The target is PITH domain-containing protein ZK353.9 from Caenorhabditis elegans.

Target sequence: MCSHGHSHNCAAEHIPEVPGDDVYRYDMVSYIDMEKVTTLNESVDGAGKKVFKVMEKRDDRLEYVESDCDHELLFNIPFTGHVRLTGLSIIGDEDGSHPAKIRLFKDREAMSFDDCSIEADQEIDLKQDPQGLVDYPLKASKFGNIHNLSILVDANFGEDETKIYYIGLRGEFQHEFRQRIAIATYESRAQLKDHKNEIPDAVAKGLF

Starting minibinder sequence: DYKKITFYIFIDKDYDGDYIIYVYDDEDGNSPDVIIAYIKKEDVNKDFEEIDFDLYYDGPSKFDEIEEYDEEFDYDLKKIVLEVLQQYVNQ

Predicted structure:
Amino acid sequence: MCSHGHSHNCAAEHIPEVPGDDVYRYDMVSYIDMEKVTTLNESVDGAGKKVFKVMEKRDDRLEYVESDCDHELLFNIPFTGHVRLTGLSIIGDEDGSHPAKIRLFKDREAMSFDDCSIEADQEIDLKQDPQGLVDYPLKASKFGNIHNLSILVDANFGEDETKIYYIGLRGEFQHEFRQRIAIATYESRAQLKDHKNEIPDAVAKGLF
Amino acid sequence: DYKKITFYIFIDKDYDGDYIIYVYDDEDGNSPDVIIAYIKKEDVNKDFEEIDFDLYYDGPSKFDEIEEYDEEFDYDLKKIVLEVLQQYVNQ
């Protein structure tokens, strides 16, 4: 009998009648536009996408990215809207293949390695963190409203190649990026000069 | 012919919080033909007569033909764009 006399002091599944509570989700992976993520210098095509995992799977060592020609990796991470980023975590091995320094660039589409000669929005010296215990704060003045993040790994702890199992981004979703908000019908006039000073027949139909 | 045209209107913001409005004839917004408006955030709730913005016609130019045929198209579309933006912002 599952409905015995004790009151449900935590009984209600939180039926979401409080719409604001969901905005406190800090794991940003669901807001990454995964089909458009690119990773330059990855040794296996598509491996770089797989390090952007839900936080609950951050300890999974089966999915990883490894650099190909040298130690550098460049991630271009588009979001599905405008986000605020507050923290970053990165998991590698406790050896020389762990990233040692990253540079972050906001809102630059499809960066190449040559594009990274510009001043970064933030640079972070990393510790070897095979268990994902370190959360690096991101500058609020830089990452408070962005739609794209590029991460350059430009140093590791001494191996030829860099290996990463997990990149976690913390923050909150601000608003949707480029969304259809209306459907409008416009009736073009048959003759240019018989238009009167009237509002066009076109009317916006529906906001989403 | 251009007698009845359906537009699909999309919105974004730039880094300053100003609005970017995209007008497509394609429901998914994938067409190379697009009309773009830039409207400053402080202007969004002004009356149409008080605001000054331009429409930028981009792509291989189905929309340029409409503008040449219908002299009021640019004016009428600006009005639609502003009304749609105001409804979106103020909901």

All structures here, and every gain, loss or lack of change, are computed rather than measured.

The first variant makes the binder replacements K4R and I11A, and predicted binding is improved. The starting design has no reliable placement, but now R4 in strand 1 lies against target T185 and E187, while A11 forms a backbone hydrogen bond with target Q179 and touches I181. A smaller side chain at position 11 may ease strand pairing, though neither replacement is tested alone. This variant becomes the baseline.

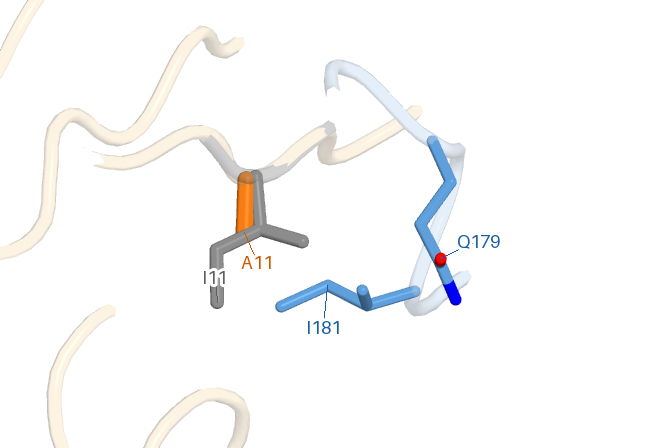
I11A beside target Q179 and I181, with the old binder overlaid on the new pose (old side chain gray, new orange, target residues blue). Each close-up shows one of several predicted models, with close polar atoms joined by dashes; the text goes by what most predictions agree on, which may be fewer bonds.

With N30D and P32D, predicted affinity increases greatly. Both binder loop positions previously only grazed target R25. In a shifted pose, D30 forms a salt bridge with target K106 and D32 with K142, and binder D12 gains one with target R84. Matching the lysines plausibly outweighs placing D32 near the like-charged target E119. Both replacements are kept.

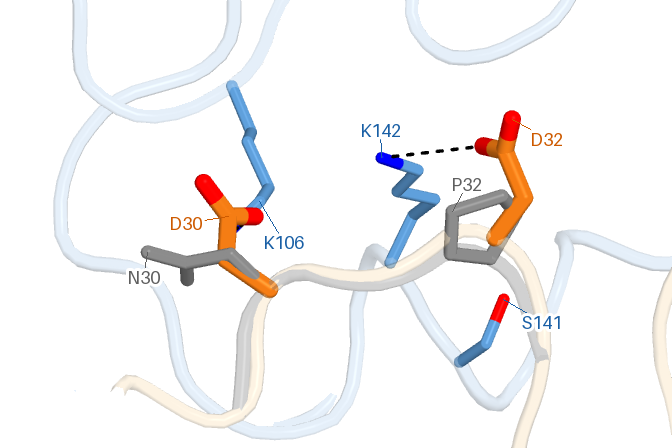
N30D and P32D with target K106, S141 and K142.

Combining D32S with D54K is predicted to be strongly deleterious, and neither is kept. No dependable pose remains. Serine cannot preserve the salt bridge to target K142, a plausible cause, but the charge reversal at binder position 54, which only brushed target N9, may also contribute.

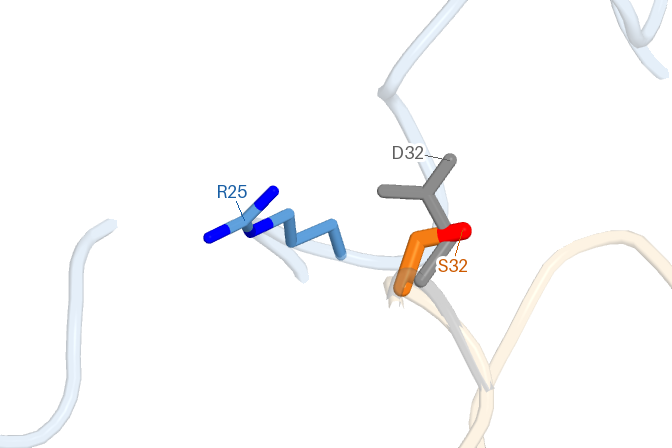
D32S, shown with target R25.

K3L leaves predicted binding essentially unchanged. The backbone hydrogen bond to target S188 persists, as it needs no particular side chain. Leucine adds nonpolar contacts with target V203, L207 and F208, yet these bring no evident benefit, and the baseline retains K3.

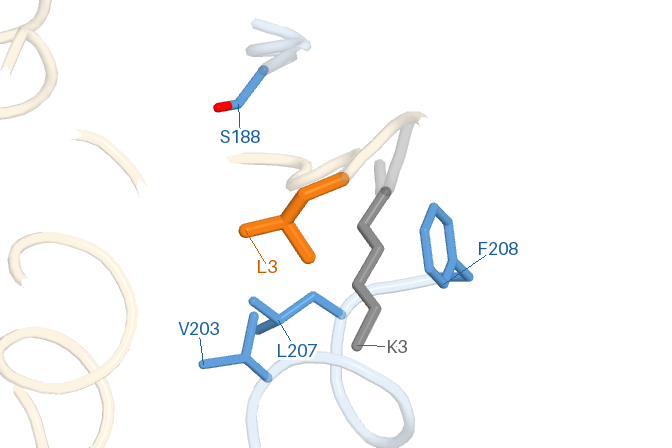
K3L with target S188, V203, L207 and F208.

The next variant carries Y38V and Y56E, and predicted binding is probably reduced. Binder Y38 rested against target H14, and Y56 against N9, C10, A11 and H14. Neither new residue holds a steady contact, so lost aromatic packing may be responsible. The baseline stands.

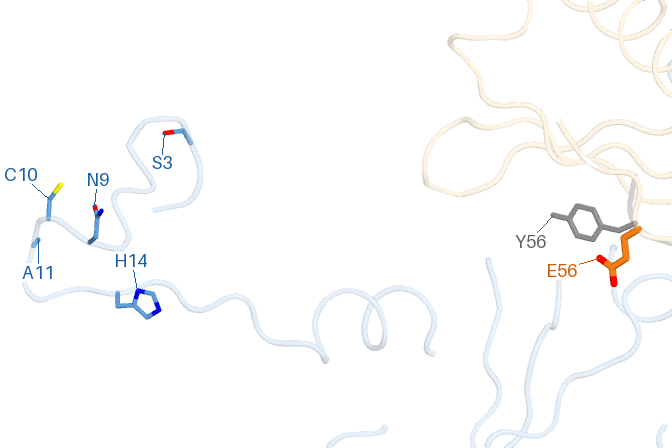
Y56E with target N9, C10, A11 and H14.

Predicted affinity decreases sharply with I9M, which is discarded. Binder I9 paired its backbone with target I181 and A182 and packed against both, whereas the methionine variant cannot be placed reliably. Branched at its beta carbon, isoleucine favors a strand and may hold this pairing better than flexible methionine.

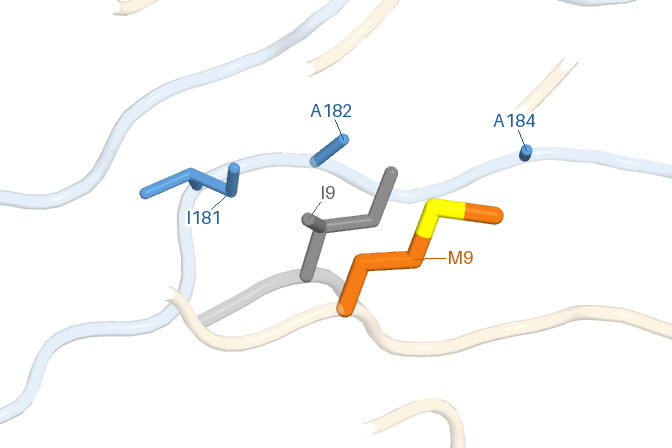
I9M with target I181, A182 and A184.

On its own, Y56E is predicted to be neutral and is not adopted. The pose shifts, and glutamate retains only target H14 among the tyrosine's partners. That ring therefore seems dispensable, which points to Y38V, or the combination, as the source of the earlier probable decline.

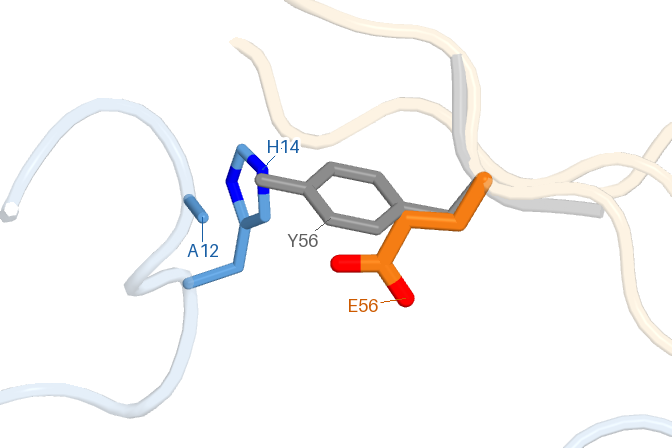
Y56E with target A12 and H14.

Y75P is predicted to be beneficial. Neither residue at this loop position contacts the target steadily, so the effect appears indirect, perhaps through proline restricting the loop. As the pose shifts, binder T6 gains a hydrogen bond to target T185, and binder D12 and D58 gain salt bridges to target R178 and K139, while some packing on target H8 and N9 disappears. P75 joins the baseline.

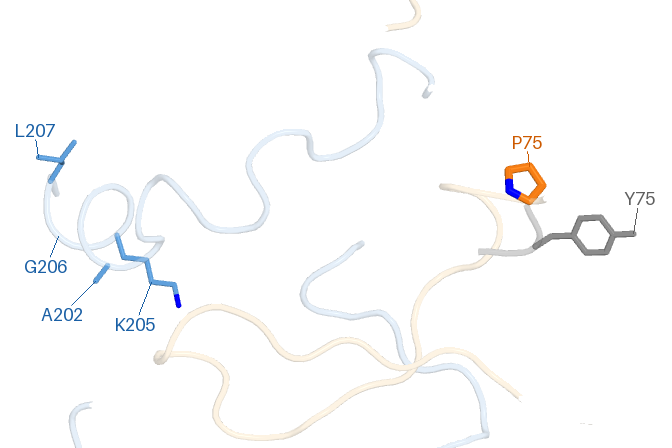
Y75P with target A202, K205, G206 and L207.

When F7M accompanies Y38E, predicted binding is greatly reduced, and both are dropped. Methionine preserves the backbone bond to target A184 but loses the phenylalanine's packing against target Y186, and the pose moves. The missing ring may matter. Binder position 38 has no steady target contact before or after, although glutamate could disturb the binder's own sheet.

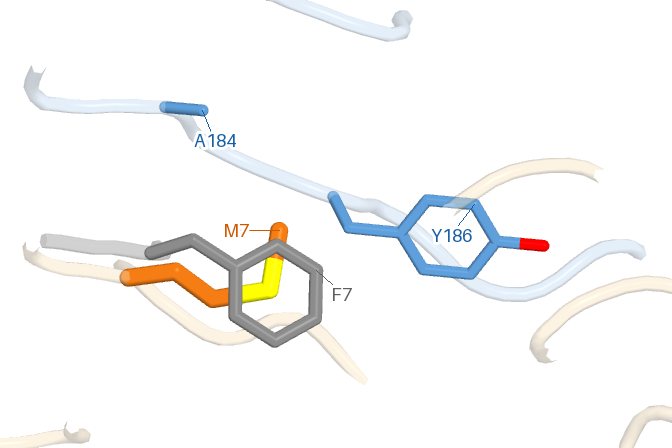
F7M with target A184 and Y186.

In strand 2, I20Q and Y22L together lower predicted affinity steeply, so the baseline is retained. Binder I20 lay against target R84 and Y22 against R178, and the variant has no trustworthy pose. Arginine offers a hydrocarbon stem and a flat charged group, which a nonpolar side chain and a ring may cover better than these replacements.

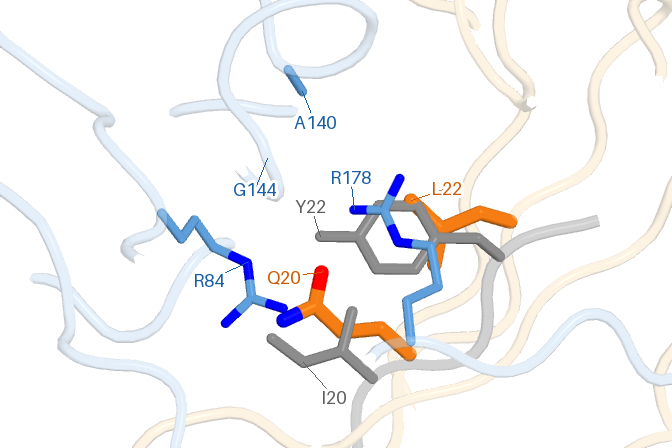
I20Q and Y22L with target R84, A140, G144 and R178.

The replacement D58I is predicted to be highly deleterious and is set aside. The aspartate made a salt bridge with target K139 and hydrogen bonds to the backbone of target A140 and S141. An isoleucine side chain can do neither, which likely explains why a well-defined complex is no longer found.

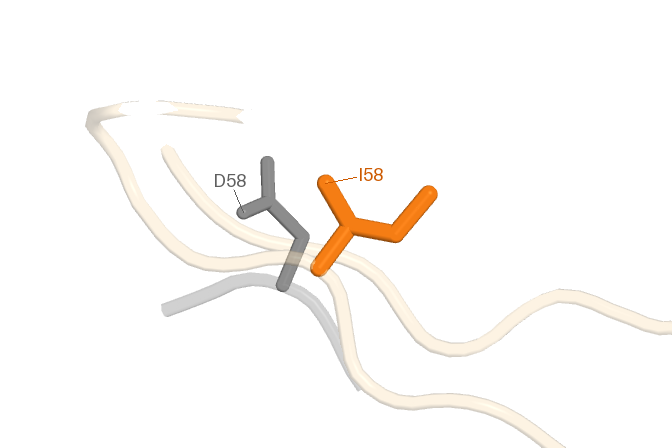
D58I, with no target residue near enough to be drawn.

For F63Y, predicted binding stays about the same. Phenylalanine had no lasting target contact, while tyrosine touches target E123 and hydrogen bonds to it. Elsewhere, binder D12 loses its salt bridge to target R178, so gains and losses may cancel. The baseline keeps F63.

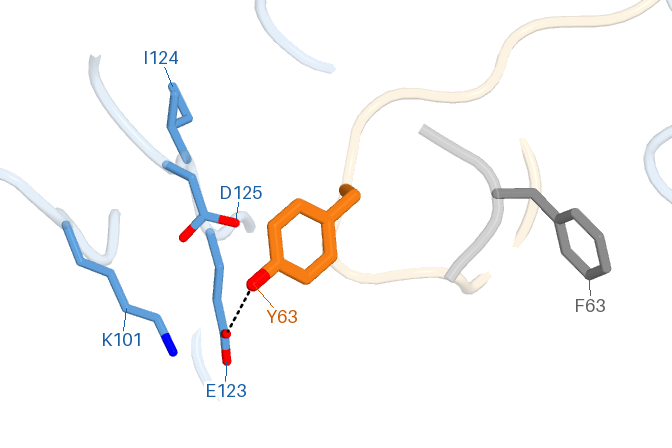
F63Y with target K101, E123, I124 and D125.

Pairing F10Y with D12E brings a large decrease in predicted affinity, and neither carries forward. Binder F10 packed against target R178 and R180, while D12 bridged target R84 and R178 and hydrogen bonded to Q174. No reliable pose survives. An added hydroxyl or methylene may be too much for this arrangement, but the two effects cannot be separated.

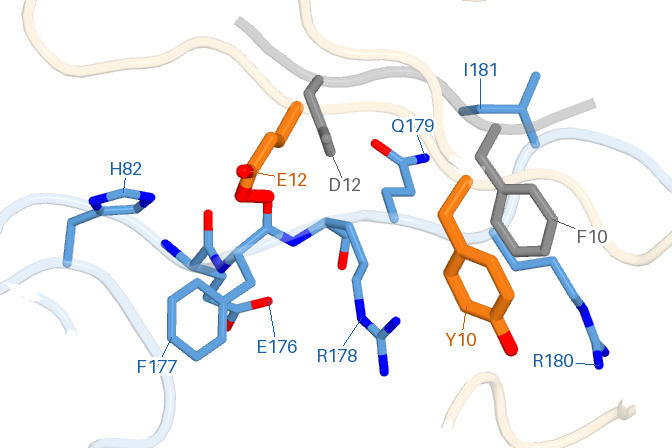
F10Y and D12E with target H82 and E176 through I181.

F7Y and G29Y reduce predicted binding severely and are rejected. Binder F7 sat against target Y186 and G29 skimmed target K106 and S141, but the placement now becomes uncertain. The hydroxyl may fit poorly at position 7, or the loop may need glycine's small size and flexibility.

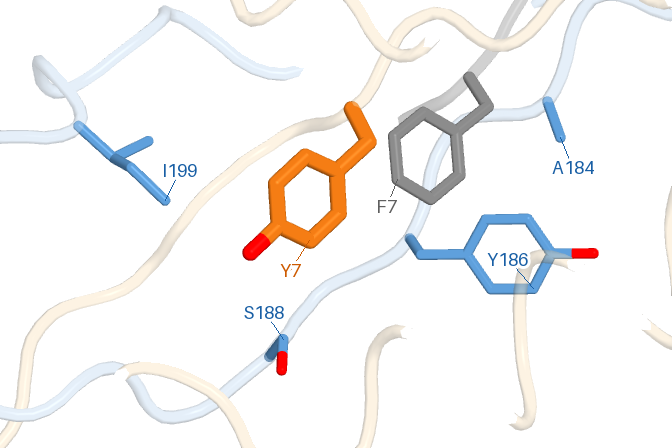
F7Y with target A184, Y186, S188 and I199.

A variant with K3N and A11H is predicted to be very deleterious, leaving the baseline as it is. It has no convincing pose. Asparagine cannot form the salt bridge that binder K3 now makes with target D194, and histidine may crowd target I181, where alanine fitted. The earlier tolerance of K3L casts suspicion on A11H, although that was a different baseline.

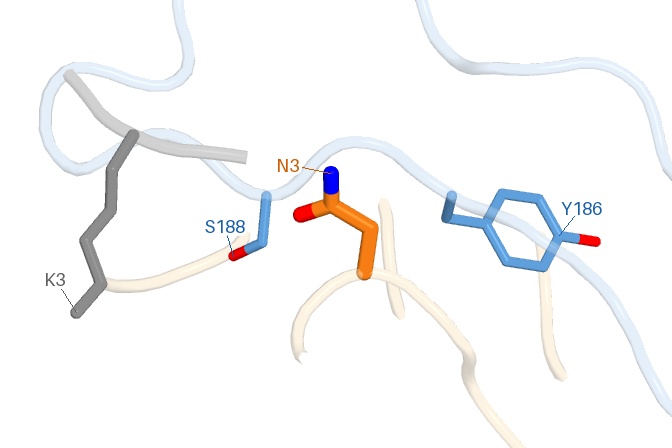
K3N with target Y186 and S188.

After I66M, predicted affinity falls substantially, so isoleucine stays. A faint contact with target A140 vanishes, which alone explains little. The effect may be indirect, since binder I9 also loses its packing on target I181, and D12 its salt bridge to target R178.

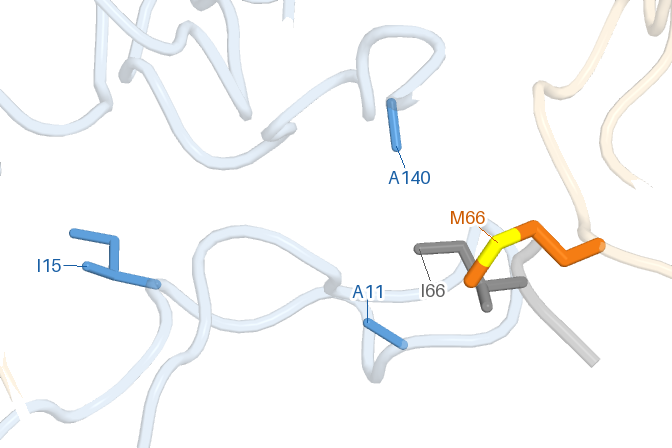
I66M with target A11, I15 and A140.

With S31Q, predicted binding is much reduced, and serine is retained. Both residues only graze target S141 and K142, so local contacts do not explain the result. The pose shifts, however, and binder Y2 loses its packing against target E187 and S188, and T6 its hydrogen bond to target T185.

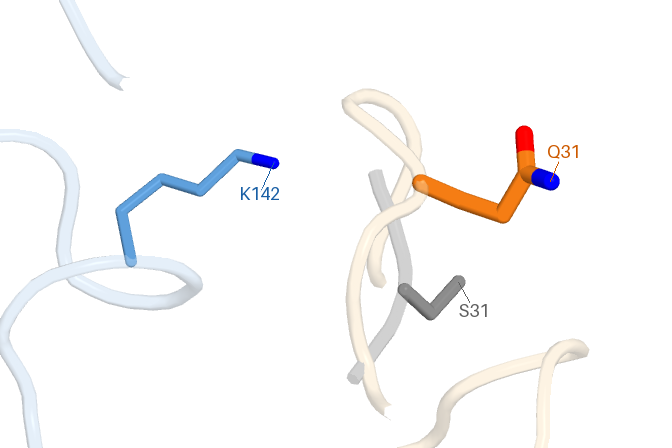
S31Q with target K142.

The best design overall carries K4R, I11A, N30D, P32D and Y75P. Its predicted binding is far better than that of the starting design, and its interface is modelled with moderate confidence.

Final sequence: DYKRITFYIFADKDYDGDYIIYVYDDEDGDSDDVIIAYIKKEDVNKDFEEIDFDLYYDGPSKFDEIEEYDEEFDPDLKKIVLEVLQQYVNQ

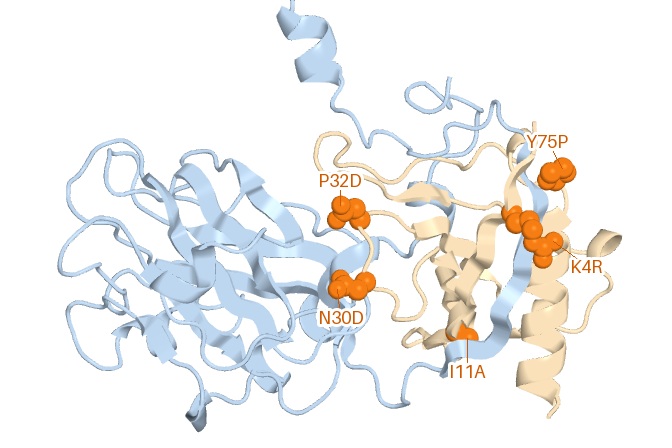
The whole final complex, with the target pale blue, the binder pale orange and side chains that differ from the start as orange spheres.

The predictions favor a binder whose first strand pairs with target Q179 to S188 through the backbone of binder positions 3, 5, 7, 9 and 11. Along it, they prefer isoleucine to methionine at 9, against target I181 and A182. Paired replacements also suggest phenylalanine at 7 against target Y186, a small residue at 11, and nonpolar or aromatic side chains at 10, 20 and 22 against the target's arginines.

Around this strand, the predictions favor aspartates facing basic residues: binder position 12 toward target R84 and R178, positions 30 and 32 toward target K106 and K142, and position 58 toward target K139. Proline is preferred at binder position 75, despite making no steady contact. The changes to avoid are removing those acidic groups, enlarging the small loop residues at binder positions 29 and 31, and putting methionine at 9 or 66. Extra contacts with target E123 or the target's C-terminal tail bring no predicted gain in the variants that make them.